Side-chain changes in a minibinder against a DUF86 domain-containing protein

A tryptophan is the bulkiest residue at the site considered here, a mostly helical surface of aliphatic and charged side chains on a DUF86 domain-containing protein from Armatimonadota. The binder is a 68-residue minibinder. All structures and effects on binding are computed estimates, presumably reasonable but not measured.

Target sequence: MRPETAAALFDMSRAAERIAEVMYGVTLEGFRSQWIIQSAVERQFEILGEALVRVREFERPIYERIPDAAKIIGLRNIIIHGYDSVDPAILWAIVEDRLGELRALLEALLEEARKQGL

Starting binder: SLAQKKQLFAFLAASDDDDDDEAALAGTEEGFEKFLARNEKFLKRYFINDPEKFAEYKEIFREMWKSQ

In silico complex, binder last:
């Protein structure tokens, strides 16, 4: 694994951990009512998507191991190019549906990097 | 809003560029049925307890799908 790839995976894992922490125990109704949390989650998804683009650029075989990677990058593009803020229901549903699996995979990939001295 | 519906469609439709089977089904009813099936879990969560809203969005998504 290339050092640039390991650094990008670490950035992804940190962003995903921050999202999981701030969303823990948060209902959709609670999320809709808290614009500060929405803004924080949007920023972390943007960071996550940008790092994922770097993984694709540096090591395509590792990128291809990340399920729904295209949707994560697509979300980042919606965030940075949107006229309005992203619908909180979209962000909440992604967290509930996909974030746990992504975090587990990132941890496994980072363990591979550690075994290689990265 | 129409912008939010476009956001949701763009998110649900995102795929890697090299999926040749999905490209062959672009704009088709078979492709739309597969689009719905692969997003079933997300759509159930997003439209929980609101089947009328889901029906409305589904028709809007169908039109967006056909314009590909």

Initially, helix 1 of the binder lies against target Lys71, Ile78, Ile90 and Ile94, while helix 3 follows the target from Asp87 past Trp92 to Asp97. Each mutant is made from and compared with the reference, the best design so far. Its changes are kept only if it becomes the new reference.

The first mutant is F11I+L12F+A14M+R45H. In the binder, Phe11 rests on target Lys71, Ile90 and Ile94, Leu12 grazes Lys71, and Ala14 lies against that lysine. Binder Arg45 meets target Trp92, Ala93 and Glu96 and forms a salt bridge with Asp97. Predicted binding is reduced, and the mutant cannot be placed reliably. Loss of the aromatic ring or the salt bridge could be responsible.

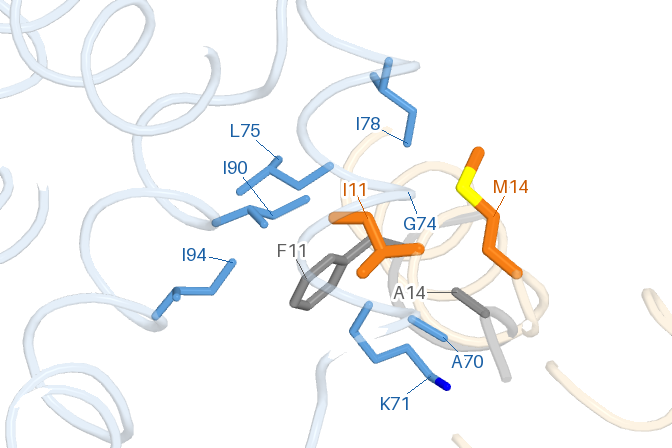
F11I and A14M near target Lys71, Ile90 and Ile94, with old side chains gray, new ones orange and target residues blue. Each close-up shows one of several predicted models, with close polar atoms joined by dashes; a bond that most other predictions lack is treated as absent in the text.

E40P+K41R alters helix 3, where Glu40 has no lasting target contact and Lys41 leans on target Asp97. The modelled interface deteriorates sharply, leaving no dependable pose. Proline lacks the backbone amide hydrogen that a helix uses, so it is a plausible cause, although it is not tested alone.

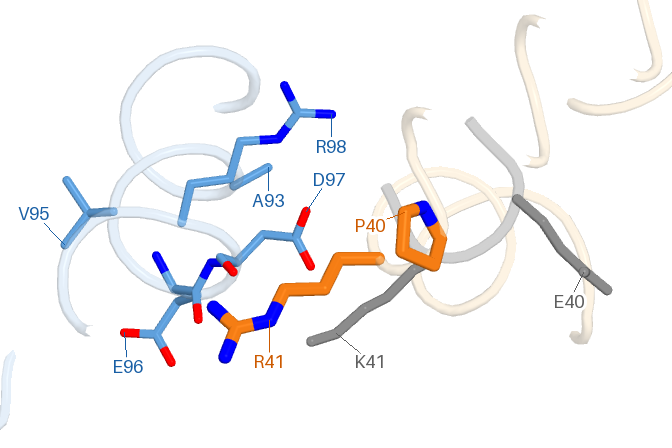
K41R and E40P, overlaid on the reference pose, near target Glu96, Asp97 and Arg98.

In D18E+N39I, the affected residues are loop Asp18, which brushes target Arg60, and helix 3 Asn39, which hydrogen-bonds to target Lys71. The pair is predicted to be highly damaging, and the binding mode becomes uncertain. A branched, nonpolar side chain may sit poorly beside the lysine's charged tip.

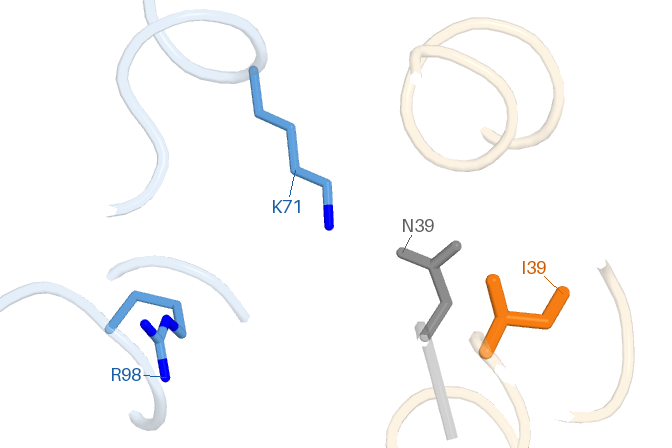
N39I beside target Lys71 and Arg98.

Y46V replaces a helix 3 tyrosine that hydrogen-bonds to target Asp87 and covers Ala89 and Ile90. The modelled interaction gets weaker, with no trustworthy placement. Valine is short and has no hydroxyl, so it probably cannot serve both the nonpolar patch and the adjoining acid.

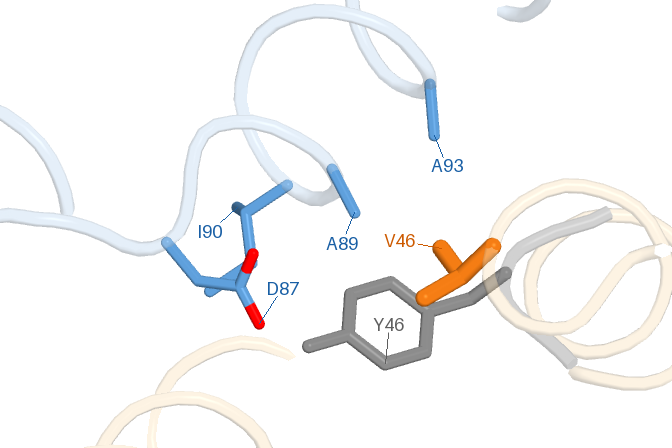
Y46V with target Asp87, Ala89 and Ile90.

F11S+A14L exchanges the ring lying on target Lys71, Ile90 and Ile94 and the loop alanine beside Lys71. Predicted binding is greatly reduced. No reliable contacts can be assigned, but serine would presumably leave the isoleucines uncovered, and leucine might crowd the lysine.

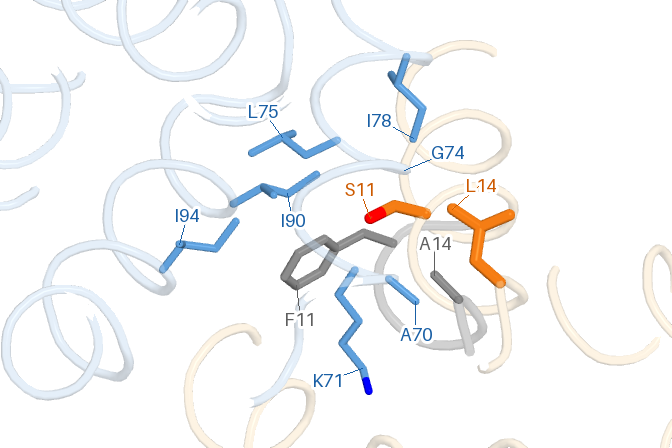
F11S and A14L near target Lys71, Ile90 and Ile94.

A10M+F11W+R45Y+Y46H involves both contacting helices. Binder Ala10 skims target Ile78, Phe11 and Tyr46 share target Ile90, and Arg45 pairs with target Asp97. The combination is predicted to impair binding, and its pose is unresolved. Aromatic character alone seems insufficient at positions 11 and 46, though the changes at 10 and 45 could equally be at fault.

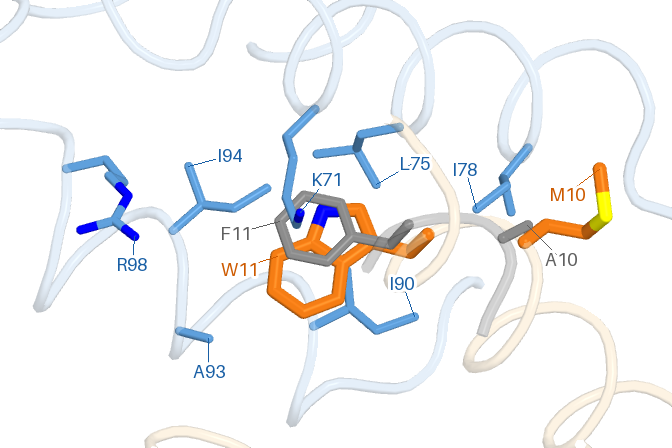
F11W and A10M among target Lys71, Leu75, Ile78 and Ile94.

Q4K+N39W changes binder Gln4, in marginal contact with target Asp87 from helix 1, and Asn39, the hydrogen-bond partner of target Lys71. The modelled interaction gets much weaker, and no clear arrangement emerges. As with isoleucine, nonpolar bulk at position 39 may be unsuitable, but both mutants carry a second change.

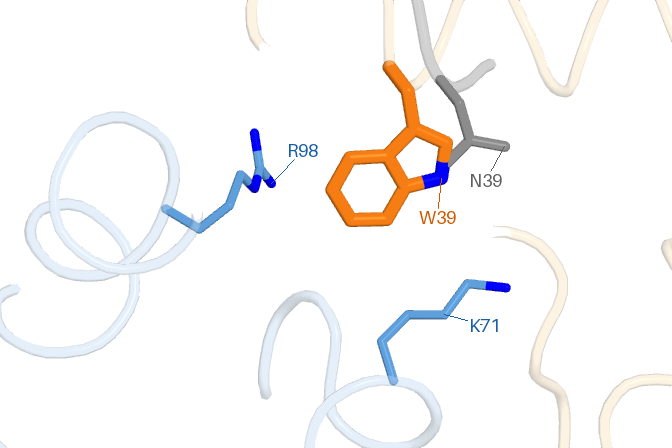
N39W beside target Lys71 and Arg98.

S15V+K41R changes loop Ser15, which grazes target Ala70, and Lys41, which rests on target Asp97. Predicted binding is greatly improved, and this mutant becomes the reference. Val15 still only grazes the alanine. Arg41 hydrogen-bonds to the backbone of target Asp97 and forms salt bridges with Asp97 and Glu101, despite the nearby positive charge of target Arg98. Its broad guanidinium group plausibly suits this acidic patch, although valine may contribute. The result also strengthens the suspicion of proline in E40P+K41R.

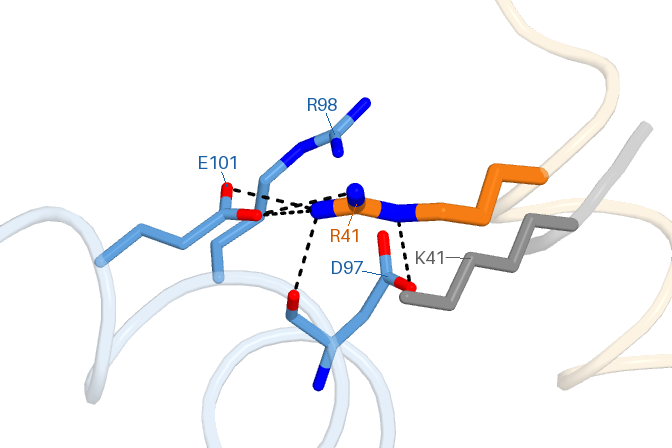
K41R with target Asp97, Arg98 and Glu101.

F11K+R38K replaces binder Phe11, now against target Lys71, Leu75 and Ile94, and helix 3 Arg38, whose positive charge lies near that of Lys71. The modelled interface deteriorates severely, and the binder's position is no longer defined. Lysine at 11 would bring a charge onto a nonpolar patch beside another lysine, while the repulsion at 38 probably persists.

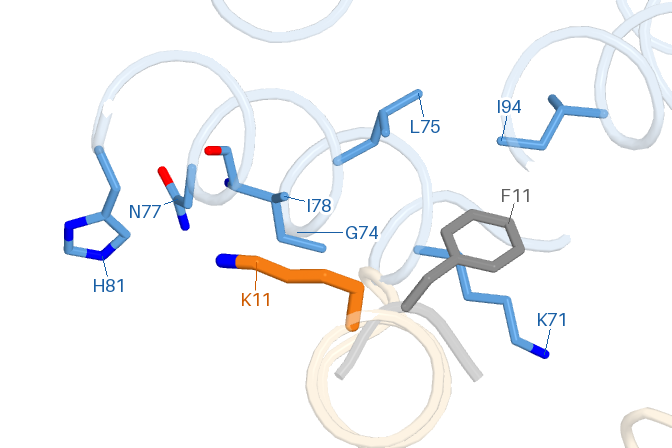
F11K, overlaid on the reference pose, near target Lys71, Leu75 and Ile94.

R38E+R45K+I48L+N49D spans helix 3 and the following loop. Binder Arg38 is near target Lys71, Arg45 touches target Glu96 and pairs with Asp97, and binder Ile48 and Asn49 have no persistent partners. The modelled interface improves, and all four changes enter the reference.

Glu38 lightly touches target Arg98, Lys45 keeps its packing without the salt bridge, Leu48 reaches target Leu28 and Trp92, and Asp49 stays free. Elsewhere, binder Phe11 and Phe42 gain target Ile90, and binder Asp16 pairs with target Arg56. Binder Ala10 loses target Ile78, and Asn39 loses its hydrogen bond, which thus appears dispensable. Relief of repulsion and added nonpolar packing are both credible explanations, and they cannot be separated here.

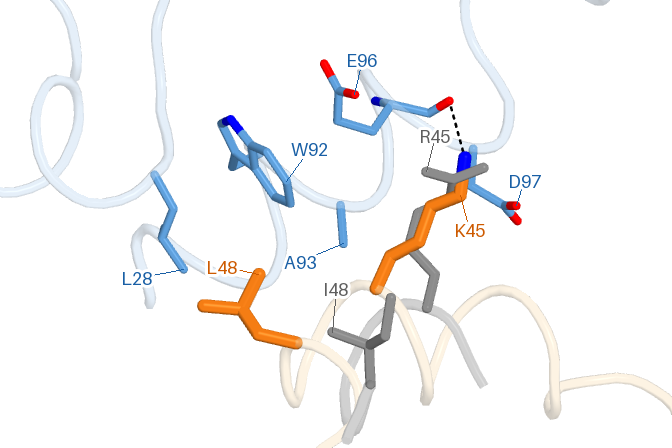
R45K and I48L with target Leu28, Trp92, Glu96 and Asp97.

Q7H+R41K alters helix 1 Gln7, which lies on target Ile78, Val86 and Ile90 and hydrogen-bonds to the Asp87 backbone, together with Arg41, the partner of target Asp97. Predicted binding is essentially unchanged, and the reference stays. His7 retains only Ile78, and Lys41 makes no stable contact. Binder Phe11 and Phe42 lose some isoleucine packing, whereas Ala10 gains target Ile78 and Tyr46 gains target Trp92 and Ala93. These gains may offset the losses.

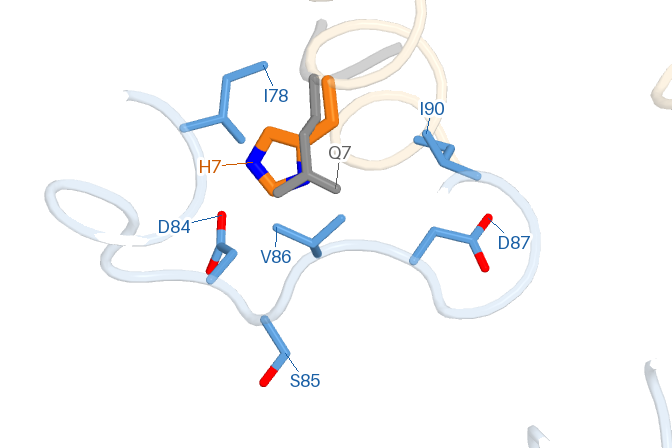
Q7H near target Ile78, Val86, Asp87 and Ile90.

L48F enlarges the loop residue that touches target Leu28 and Trp92. The change is predicted to be damaging. Phenylalanine keeps both partners, but binder Tyr46 no longer packs against target Asp87, suggesting that the larger ring shifts the end of helix 3.

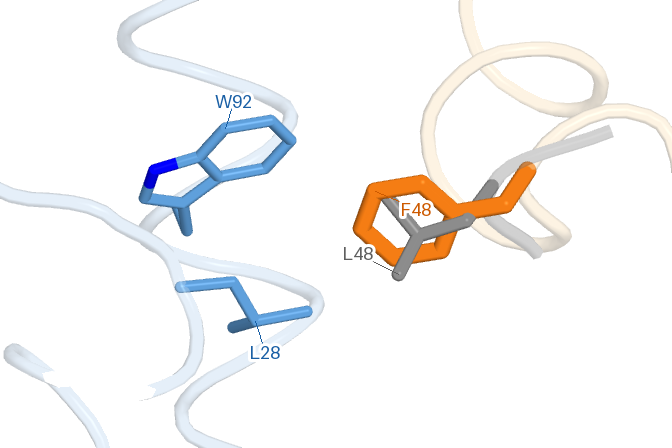
L48F against target Leu28 and Trp92.

Q7L+A14P+F42V+L48G includes helix 3 Phe42, which covers target Ile90, Ala93, Ile94 and Asp97. Binder Gln7, Ala14 and Leu48 contact the target around Asp87, Lys71 and Trp92, respectively. The set is predicted to impair binding severely and yields no credible pose. Smaller residues at 42 and 48 would remove much nonpolar surface, and proline may distort the loop.

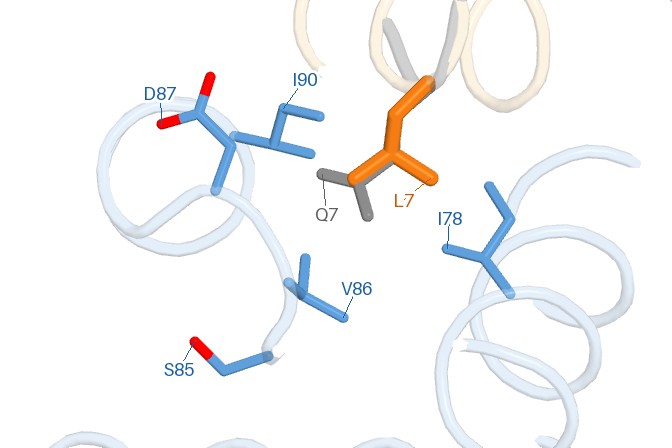
Q7L, overlaid on the reference pose, near target Ile78, Val86, Asp87 and Ile90.

F11M alone replaces the ring that contacts target Lys71, Leu75, Ile90 and Ile94. The modelled interaction gets far weaker. Methionine holds only Leu75 and Ile94, and binder Phe42 also loses Ile90, although binder Asn39 regains its hydrogen bond to Lys71. A flexible hydrophobic chain apparently cannot stand in for the flat, rigid phenyl ring, in keeping with every earlier replacement here.

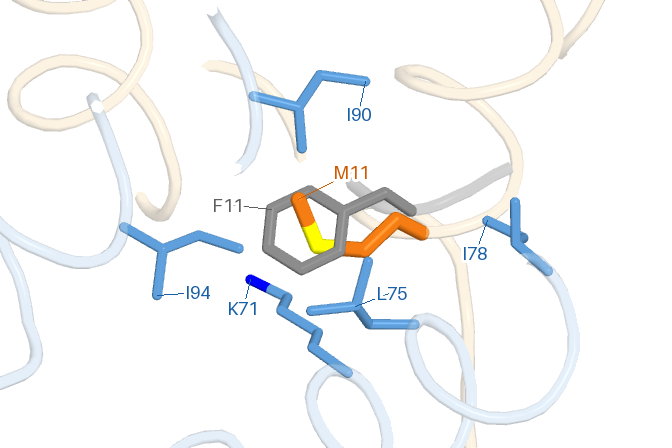
F11M among target Lys71, Leu75, Ile90 and Ile94.

R41K+F42V changes adjacent binder residues, the arginine paired with target Asp97 and the phenylalanine over Ile90, Ala93 and Ile94. Predicted binding is strongly reduced. Lys41 merely rests on Asp97, Val42 touches only target Asp97 and Arg98, and binder Leu48 loses target Leu28. Since R41K is tolerated alongside Q7H, loss of the ring is the likelier cause, though it is not isolated.

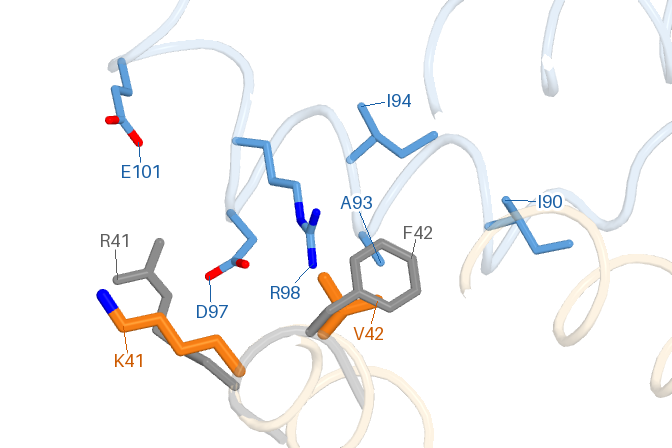
F42V and R41K with target Ile90, Ile94, Asp97 and Arg98.

E22A removes a helix 2 carboxylate that has no consistent contact with the target. The change is predicted to be advantageous and is carried into the reference. Ala22 also stays clear of the target, and binder Leu48 loses target Leu28, so the contacts do not explain the gain. Alanine might stabilize the helix or ease repulsion within this very acidic stretch of the binder.

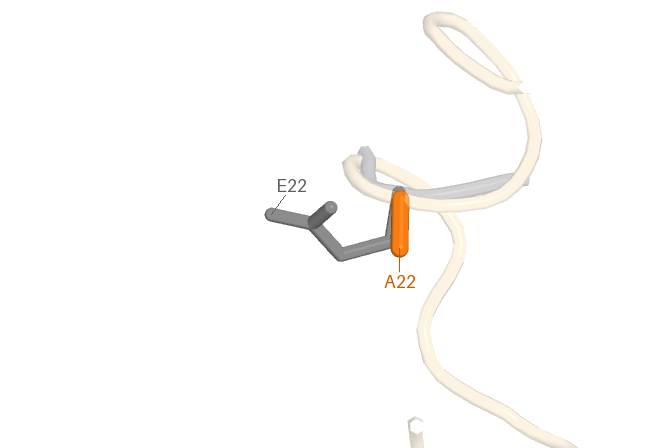
E22A, with no target residue near enough to be drawn.

L12I+E38D makes conservative changes at binder Leu12 and Glu38, which skim target Lys71 and Arg98, respectively. The pair is predicted to be tolerated, without a gain, and is not kept. Both contacts remain faint, probably leaving little for side-chain shape to affect.

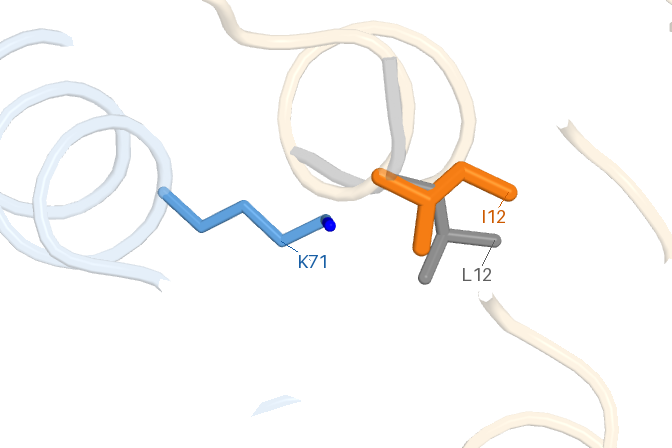
L12I near target Lys71.

Q7M replaces the glutamine that lies across target Ile78, Val86 and Ile90 and bonds to the Asp87 backbone. The modelled interface deteriorates. Methionine touches all of these residues but forms no hydrogen bond. A polar group may be preferred beside this target loop, since histidine, which also lacks the bond, is tolerated in Q7H+R41K.

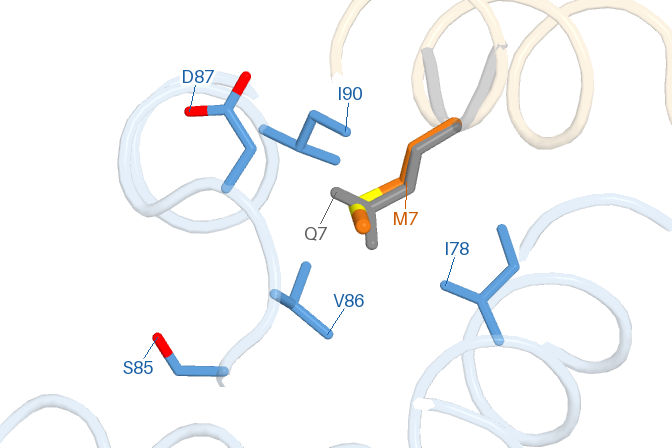
Q7M with target Ile78, Val86, Asp87 and Ile90.

Q7L+A14G+V15D+F42I alters the same glutamine, the loop residues beside target Lys71 and Ala70, and the ring over target Ala93 and Ile94. Predicted binding is reduced by a wide margin, and the placement is unreliable. Losing polarity at 7 and the ring at 42 would fit earlier results, but the loop changes may also matter.

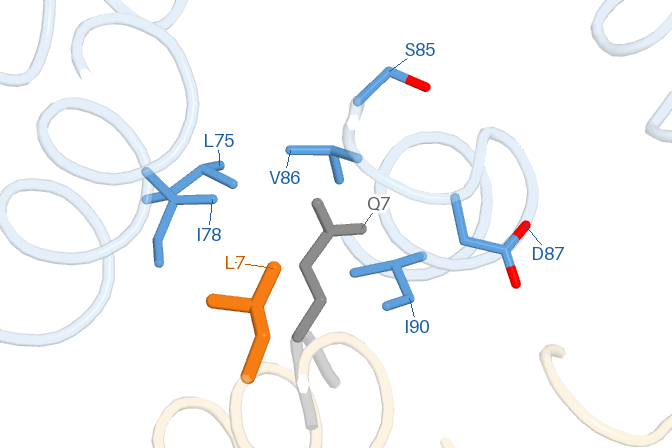
Q7L near target Leu75, Ile78, Asp87 and Ile90.

The best design overall is S15V+E22A+R38E+K41R+R45K+I48L+N49D. Its interface is modelled with confidence, and its predicted binding is greatly improved over the start.

Final binder: SLAQKKQLFAFLAAVDDDDDDAAALAGTEEGFEKFLAENERFLKKYFLDDPEKFAEYKEIFREMWKSQ

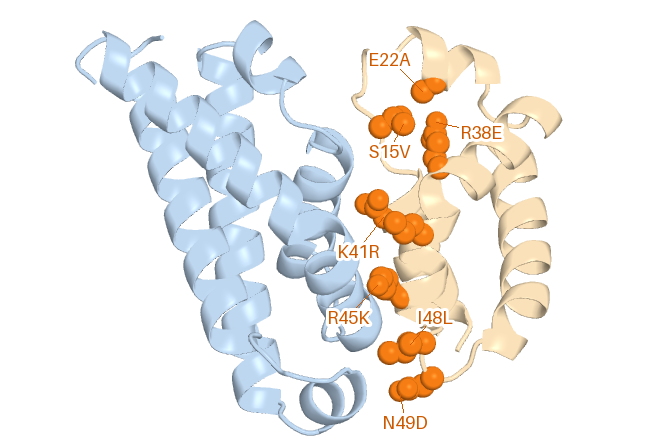
The final complex, with the target pale blue, the binder pale orange and side chains that differ from the start as orange spheres.

For this target, the predictions favor phenylalanines at binder positions 11 and 42, covering the nonpolar patch around target Ile90 and Ile94, with the more direct evidence at 11. At the edge of that patch they favor Gln7 and Tyr46, which combine packing with hydrogen bonds to target Asp87. Leucine is preferred to phenylalanine at position 48, against target Trp92.

Around this core, the predictions favor complementary charge. Binder Arg41 faces target Asp97 and Glu101, binder Asp16 and Asp18 pair with target Arg56 and Arg60, and either acidic residue serves at 38. These preferences rest on modelled contacts and combined changes, so they are less certain. Away from the interface, alanine is favored over glutamate at 22. The predictions argue against replacing Phe11, shrinking Phe42 or Tyr46, and placing a nonpolar residue at 7, and more tentatively against nonpolar bulk at 39, replacing Ala14, or introducing proline into helix 3.